Minibinder substitutions against UPF0102 protein KGQ60_00550

A phenylalanine on a β-strand marks the binding site on KGQ60_00550, a UPF0102 protein from a Planctomycetota bacterium. Aliphatic side chains lie beside it, with loops bearing lysine and arginine nearby. All structures and binding outcomes here are computed, and none has been measured.

Target, possibly one domain of the protein: MKPWIDRRLHRRYPDRLIDESLGNYGERLAAIFLKRKGYFILEQSFRTRSGEIDIVAVWRKRTVVFVEVKTWQSVLENDGGPADRVDEKKQRKITHTAMVYMKQHRLLGTPGRADVIQIILEDSDGCLSIRHFENAFPAVGSYQMLY

Starting 88-residue minibinder: PEEIRIRIVIDDDTVSPEPEDDSKVEIRASLPRRSDDDDDVIVPFWVRTGDGEFIFVFVKIKDDPPPKNLSATVRLDDDDVKAELTAE

This is the structural model for those sequences.
Amino acid sequence: MKPWIDRRLHRRYPDRLIDESLGNYGERLAAIFLKRKGYFILEQSFRTRSGEIDIVAVWRKRTVVFVEVKTWQSVLENDGGPADRVDEKKQRKITHTAMVYMKQHRLLGTPGRADVIQIILEDSDGCLSIRHFENAFPAVGSYQMLY
Amino acid sequence: PEEIRIRIVIDDDTVSPEPEDDSKVEIRASLPRRSDDDDDVIVPFWVRTGDGEFIFVFVKIKDDPPPKNLSATVRLDDDDVKAELTAE
Repeated sequence: MKPWIDRRLHRRYPDRLIDESLGNYGERLAAIFLKRKGYFILEQSFRTRSGEIDIVAVWRKRTVVFVEVKTWQSVLENDGGPADRVDEKKQRKITHTAMVYMKQHRLLGTPGRADVIQIILEDSDGCLSIRHFENAFPAVGSYQMLY
Repeated sequence: PEEIRIRIVIDDDTVSPEPEDDSKVEIRASLPRRSDDDDDVIVPFWVRTGDGEFIFVFVKIKDDPPPKNLSATVRLDDDDVKAELTAE
């Protein structure tokens, strides 16, 4: 593991704003990260009565990508591992909310996928780790209808 | 290669892409927004013909008194989607 790489990543991203919650900061960083990878951000904080999606983006002009951002501030070294898993209840909420988005925008049948972005902030200034897990979980229940 | 002609109607408060030939073309518009780099307006939308797939396209419109109507030609192929603006 190379901790100096994490510090270099932090230098390329803006600092947390005064009064910005950890979650909001993480979502802002994730959006910047995705734009730099060539994603087009369609929407942030898409909410329905039954769930929310942190970021909705487009990849390669054809795929709608629904992104869950998980942000951690490390106080102690704890080997929780990458947050590449979303529990089954959360998976169902994200899938349902994604279907609502696709229906509202009349995009049913367009390719879609669910991604996770993990952001870890160290308390000792300048350290930032961003990991992007593409297609992080399969459709649960009706997700196949998005194809 | 398939070309789709789209009229972008610009009013004081709105920017709306519309197909010029409506029988075969569907458009699903997103809200316009400003470009990060300049004052230009980005008009994002999805377009398809017939039973085809939706393709995501965005058009960048100069925010220096644009004409009320712009014609955009969207060229669709497997690897590249381009939109060209023509003032009317």

Each trial alters the incumbent, the best design so far, and is compared with it. All substitutions are in the binder.

Trial 1 is W46F, at a strand tryptophan that rests against target Val58, Arg62, Val64, Leu107 and Thr110. Carrying it, the binder is predicted to interact far more weakly than the incumbent. No reliable complex emerges. The smaller phenyl ring probably cannot cover this broad, largely nonpolar patch as the indole does.

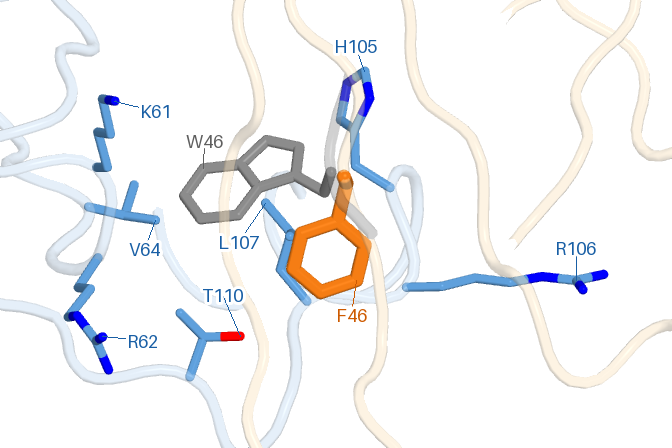
W46F near target Val64, Leu107 and Thr110, with the old side chain gray, the new one orange and target residues blue. In every panel, a dashed line is a polar contact in that particular model; the text goes by what most predictions agree on, which may be fewer bonds.

Trial 2 is S30T/F56L, both on strands. Binder Ser30 grazes target Leu42, while Phe56 lies against target Phe40, Leu42, Val58 and Lys61 and shares a backbone hydrogen bond with that lysine. The variant is modelled as a much weaker binder. Its placement is uncertain. Losing the central aromatic ring is a plausible cause, though S30T may contribute.

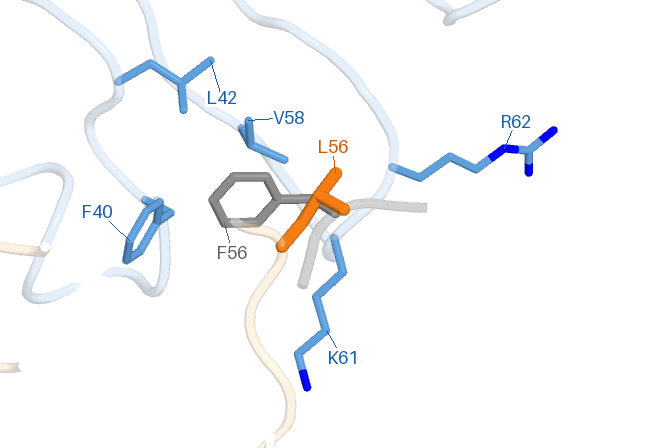
F56L among target Phe40, Leu42, Val58 and Lys61.

Trial 3 is L31Q/I55Y. Binder strand residue Leu31 has no lasting target contact, and Ile55, on another strand, leans on target Arg62. The predicted consequence for complex formation is a large loss. With no dependable model of the complex, the cost cannot be assigned to either substitution.

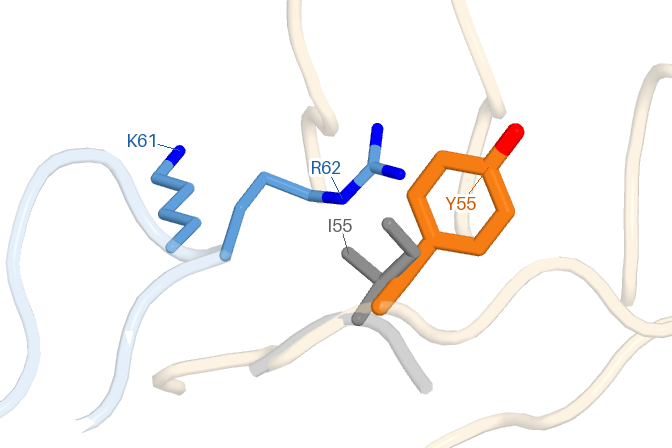
I55Y beside target Lys61 and Arg62.

Trial 4 is I55L/F56Y, changing the binder's contact with target Arg62 and the ring next to target Phe40. With these, the computed interaction is far weaker than the incumbent's. The binder finds no convincing position. A tyrosine hydroxyl may be hard to bury among nonpolar neighbors, or leucine may suit the strand less than isoleucine.

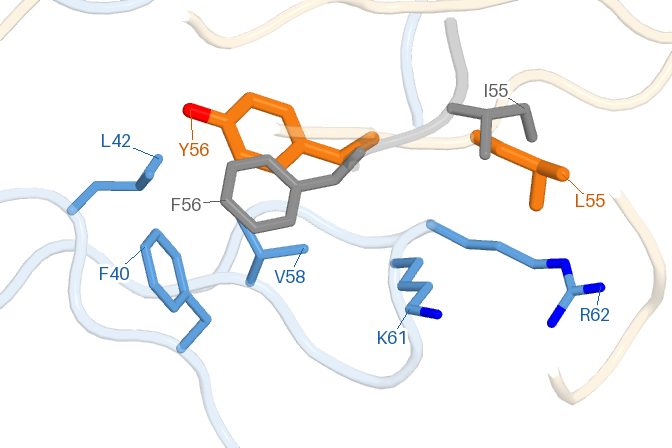
I55L/F56Y with target Phe40, Leu42, Val58, Lys61 and Arg62.

Trial 5 is R33E/D80E. Binder loop residue Arg33 lies on target Phe40 and hydrogen-bonds to the backbone of target Ile41, while strand residue Asp80 only brushes target Lys61. This variant is expected to bind much more weakly. No trustworthy arrangement appears. Glutamate cannot donate a hydrogen bond to a backbone carbonyl, which may explain the result.

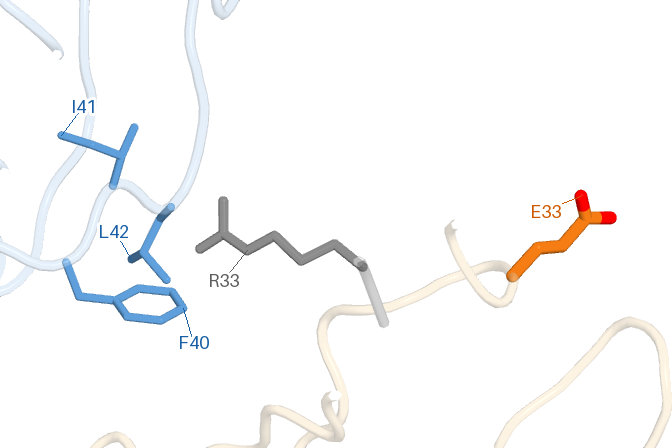
R33E near target Phe40, Ile41 and Leu42, with the variant laid onto the earlier design's pose.

Trial 6 is R33K, which keeps the positive charge at the same contact with target Phe40 and Ile41. The effect on predicted binding is a large loss. The complex is again poorly defined. Charge alone seems insufficient here, perhaps because lysine lacks arginine's flat, hydrogen-bonding guanidinium group.

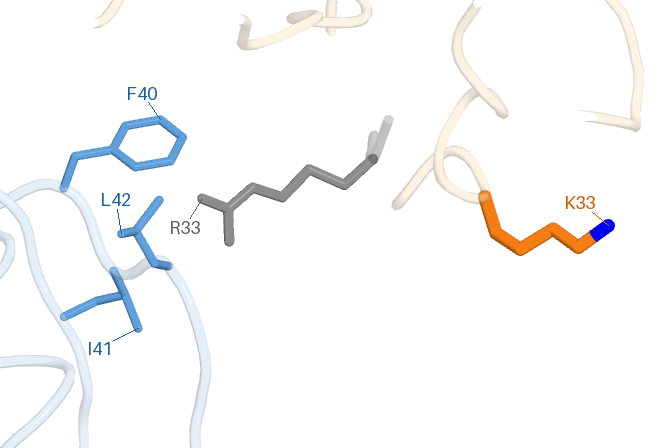
R33K near target Phe40, Ile41 and Leu42, with the variant overlaid on the earlier design's pose.

Trial 7 is D12G/A29S, at a loop and a strand position of the binder that make no consistent target contact. Carrying both, the binder has a stronger predicted interaction and becomes the incumbent. Neither new residue settles against the target. However, binder Arg28 gains a hydrogen bond to the backbone of target Arg106 and contact with target Leu107, and binder Arg33 adds a bond to the backbone of target Leu42. The benefit is probably indirect and cannot be credited to either substitution alone.

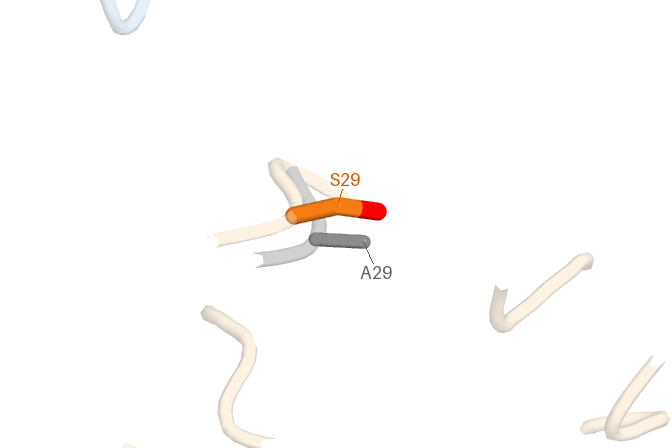
A29S, with no target residue close enough to be drawn.

Trial 8 is R28E/F58M, both on strands. Binder Arg28 touches target Arg106 and Leu107, bonding to the arginine's backbone despite their like charges, and binder Phe58 rests on target Phe40. The variant is computed to be a far weaker binder. Met58 still meets target Phe40, but Glu28 hardly reaches target Arg106. Binder Ser29 and Arg34 gain bonds to the target backbone, while Arg33 loses its own and Asp36 loses a salt bridge to target Lys35. Arg28's backbone bond may be worth more than a complementary charge, although F58M could share the blame.

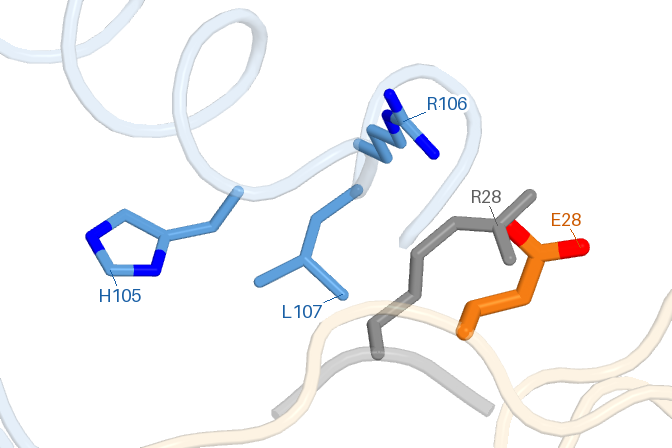
R28E beside target His105, Arg106 and Leu107.

Trial 9 is S30P/R33V. Binder Ser30 skims target Leu42, and Arg33 engages target Phe40 and the backbone of Ile41 and Leu42. The modelled result for complex formation is a loss. Pro30 meets target His105, Val33 loses touch with the target, and binder Arg34 takes over the backbone bonds. Contacts with target Leu107 from binder Arg28 and Phe54 disappear, as does the salt bridge to target Lys35, so the replacement arginine apparently compensates only in part.

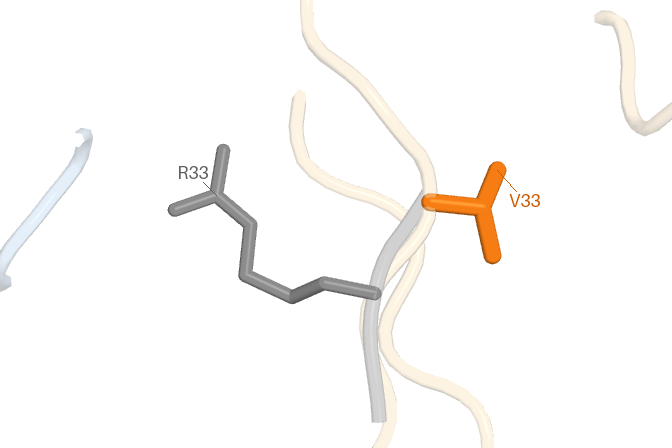
R33V, with the old binder laid onto the new pose and no target residue near enough to be drawn.

Trial 10 is D36E/I42L, both on strands. Binder Asp36 forms the salt bridge with target Lys35, and binder Ile42 sits against target Phe40. With this pair, the predicted interaction roughly matches the incumbent's, and the incumbent stays. Glu36 keeps the bridge and adds packing against the lysine, while the new leucine only grazes target Phe40. Hydrogen bonds from binder Arg33 to target Leu42 and from binder Val81 to target Lys61 drop out. Gains and losses may simply cancel.

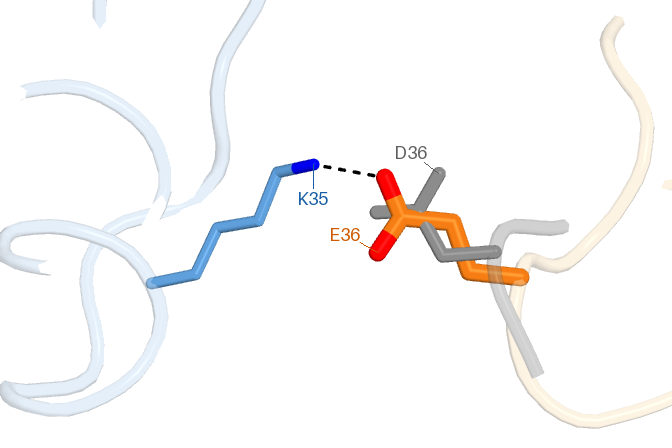
D36E next to target Lys35.

Trial 11 is P44A/F58P, at two binder strand residues that both press on target Phe40. The variant is predicted to be the stronger binder and is carried forward. Ala44 scarcely touches target Phe40, while Pro58 contacts both it and target Lys61. The binder shifts, bringing its Leu31 onto target Phe40 and letting its Ser29 bond to the backbone of target His105. Binder Arg34 replaces Arg33 in bonding to the target backbone, and Arg28 leaves target Leu107. The two substitutions together may allow a better fit around target Phe40.

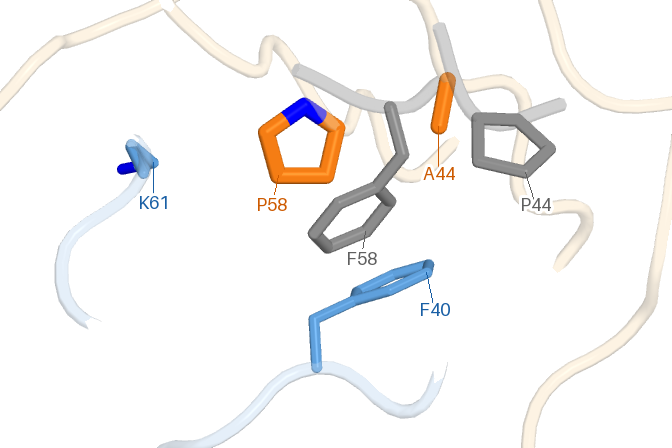
P44A/F58P with target Phe40 and Lys61.

Trial 12 is L31M/F56L. Binder Leu31 now lies against target Phe40 and Leu42, and Phe56 retains its original contacts. For complex formation, the prediction is a large loss. Met31 leaves target Phe40 and only brushes Leu42, whose backbone loses a bond from binder Arg34. Leu56 keeps all the phenylalanine's partners, but may fill the space between them less well. Either substitution could be responsible.

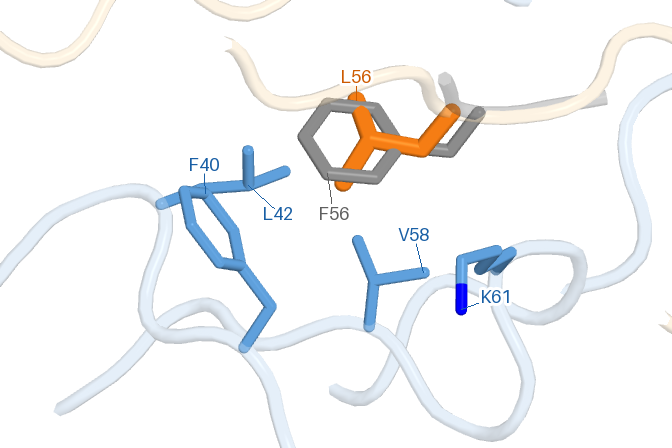
F56L surrounded by target Phe40, Leu42, Val58 and Lys61.

Trial 13 is R28E/F56L. Binder Arg28 lies along target Arg106, hydrogen-bonded to it through backbone atoms, and Phe56 sits by target Phe40. So altered, the binder is expected to interact far more weakly than the incumbent. Glu28 trades those bonds and the packing for a salt bridge with target Arg106, while Leu56 again keeps its partners. Both substitutions have appeared only in variants predicted to be much weaker, but neither has been tried alone.

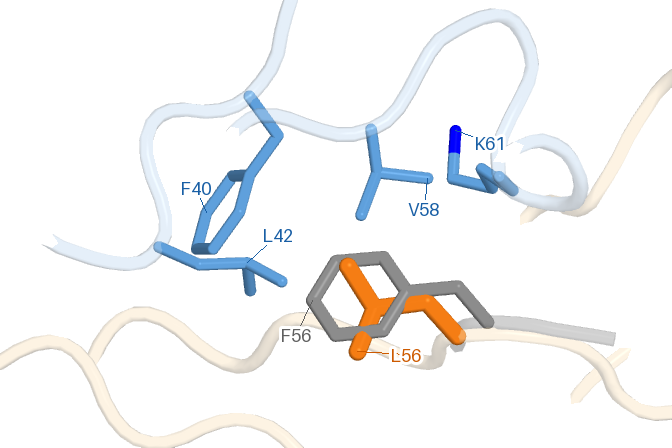
F56L facing target Phe40, Leu42, Val58 and Lys61.

Trial 14 is I55Y, at a binder residue that now only skims target Lys61 and Arg62. The variant is modelled as the stronger binder and becomes the incumbent. Tyr55 lies against target Arg62. Binder Phe54 and Ile27 gain hydrogen bonds through their backbones to target Arg62 and Arg106, respectively, and binder Ser29 settles on target His105. An aromatic face suits arginine and probably steadies this edge. The contrast with trial 3 may reflect L31Q there, or the substitutions adopted since.

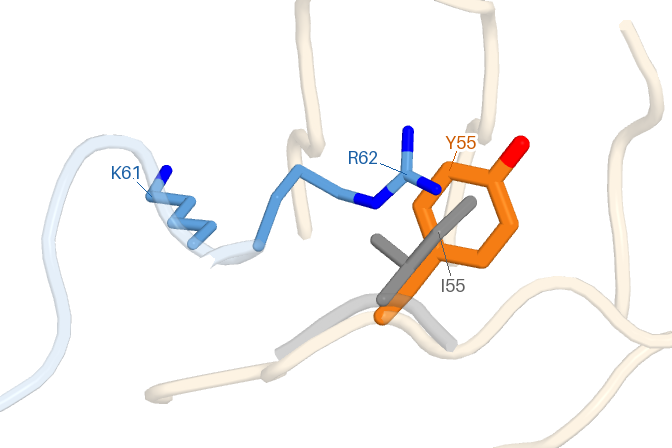
I55Y alongside target Lys61 and Arg62.

Trial 15 is I42Y, replacing the binder isoleucine that contacts target Phe40. The computed consequence for binding is a loss. Tyr42 makes only glancing contact with that ring, suggesting that the bulkier side chain cannot fit where isoleucine does.

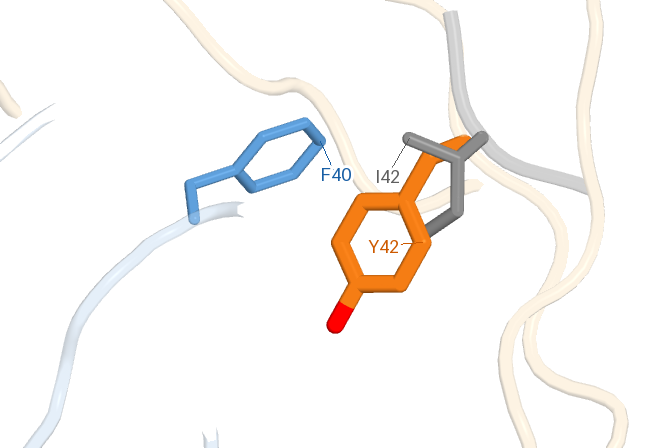
I42Y near target Phe40.

Trial 16 is P1M/I42Y, which changes the same contact with target Phe40 and the binder's first residue, a loop proline without steady target contact. Carrying these, the binder has a weaker predicted interaction than the incumbent. Neither new residue holds a contact, and binder Ser29 switches its hydrogen bond from the backbone of target His105 to the side chain. Given trial 15, I42Y is the likelier cause.

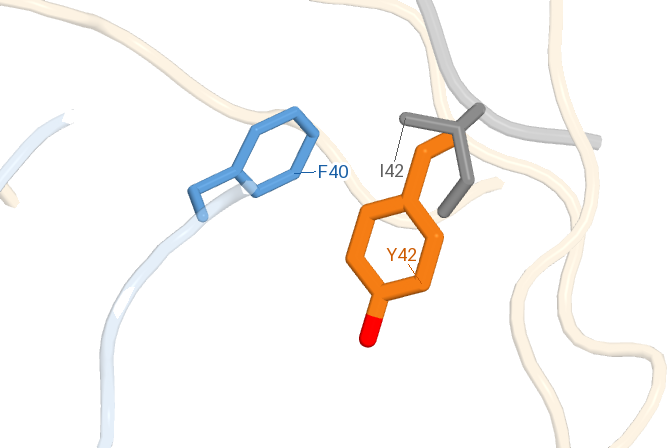
I42Y and target Phe40.

The best design overall comes from trial 14 and carries D12G/A29S/P44A/I55Y/F58P. It is predicted to bind far better than the starting design, with a confidently modelled interface.

Its sequence: PEEIRIRIVIDGDTVSPEPEDDSKVEIRSSLPRRSDDDDDVIVAFWVRTGDGEFYFVPVKIKDDPPPKNLSATVRLDDDDVKAELTAE

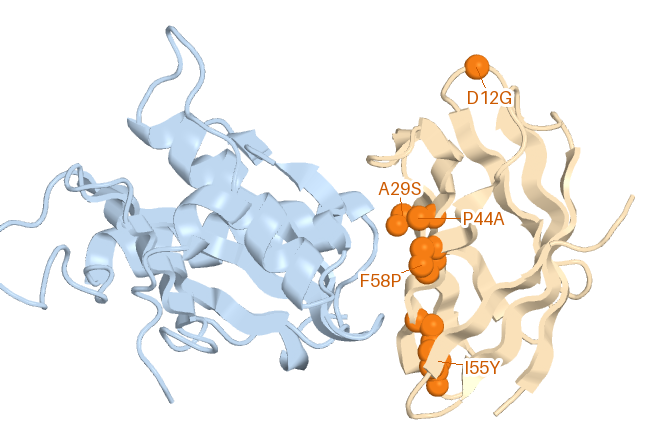
The whole final complex, with the target pale blue, the binder pale orange and side chains that differ from the start shown as orange spheres.

The predictions favor close nonpolar packing around target Phe40, supplied by binder Leu31, Ile42, Phe56 and Pro58. They also favor tryptophan at binder position 46, covering target Val58, Val64, Leu107 and Thr110, and, in the shifted pose, tyrosine at position 55 against target Arg62. The best model holds its edges with hydrogen bonds: binder Arg34 to the backbone of target Ile41 and Leu42, binder Arg28 and Ser29 to the backbone of target Arg106 and His105, and the backbone of binder Phe56 and Val81 to target Lys61. Binder Glu26, Asp37 and Glu53 pair with target Arg106, Lys35 and Arg62, though no trial tests these acids.

The predictions disfavor phenylalanine at binder position 46, tyrosine at 42 and, in the starting pose, lysine at 33. Less certainly, because these came only in pairs, they argue against replacing binder Phe56 or turning binder Arg28 into glutamate, even though that charge complements the target.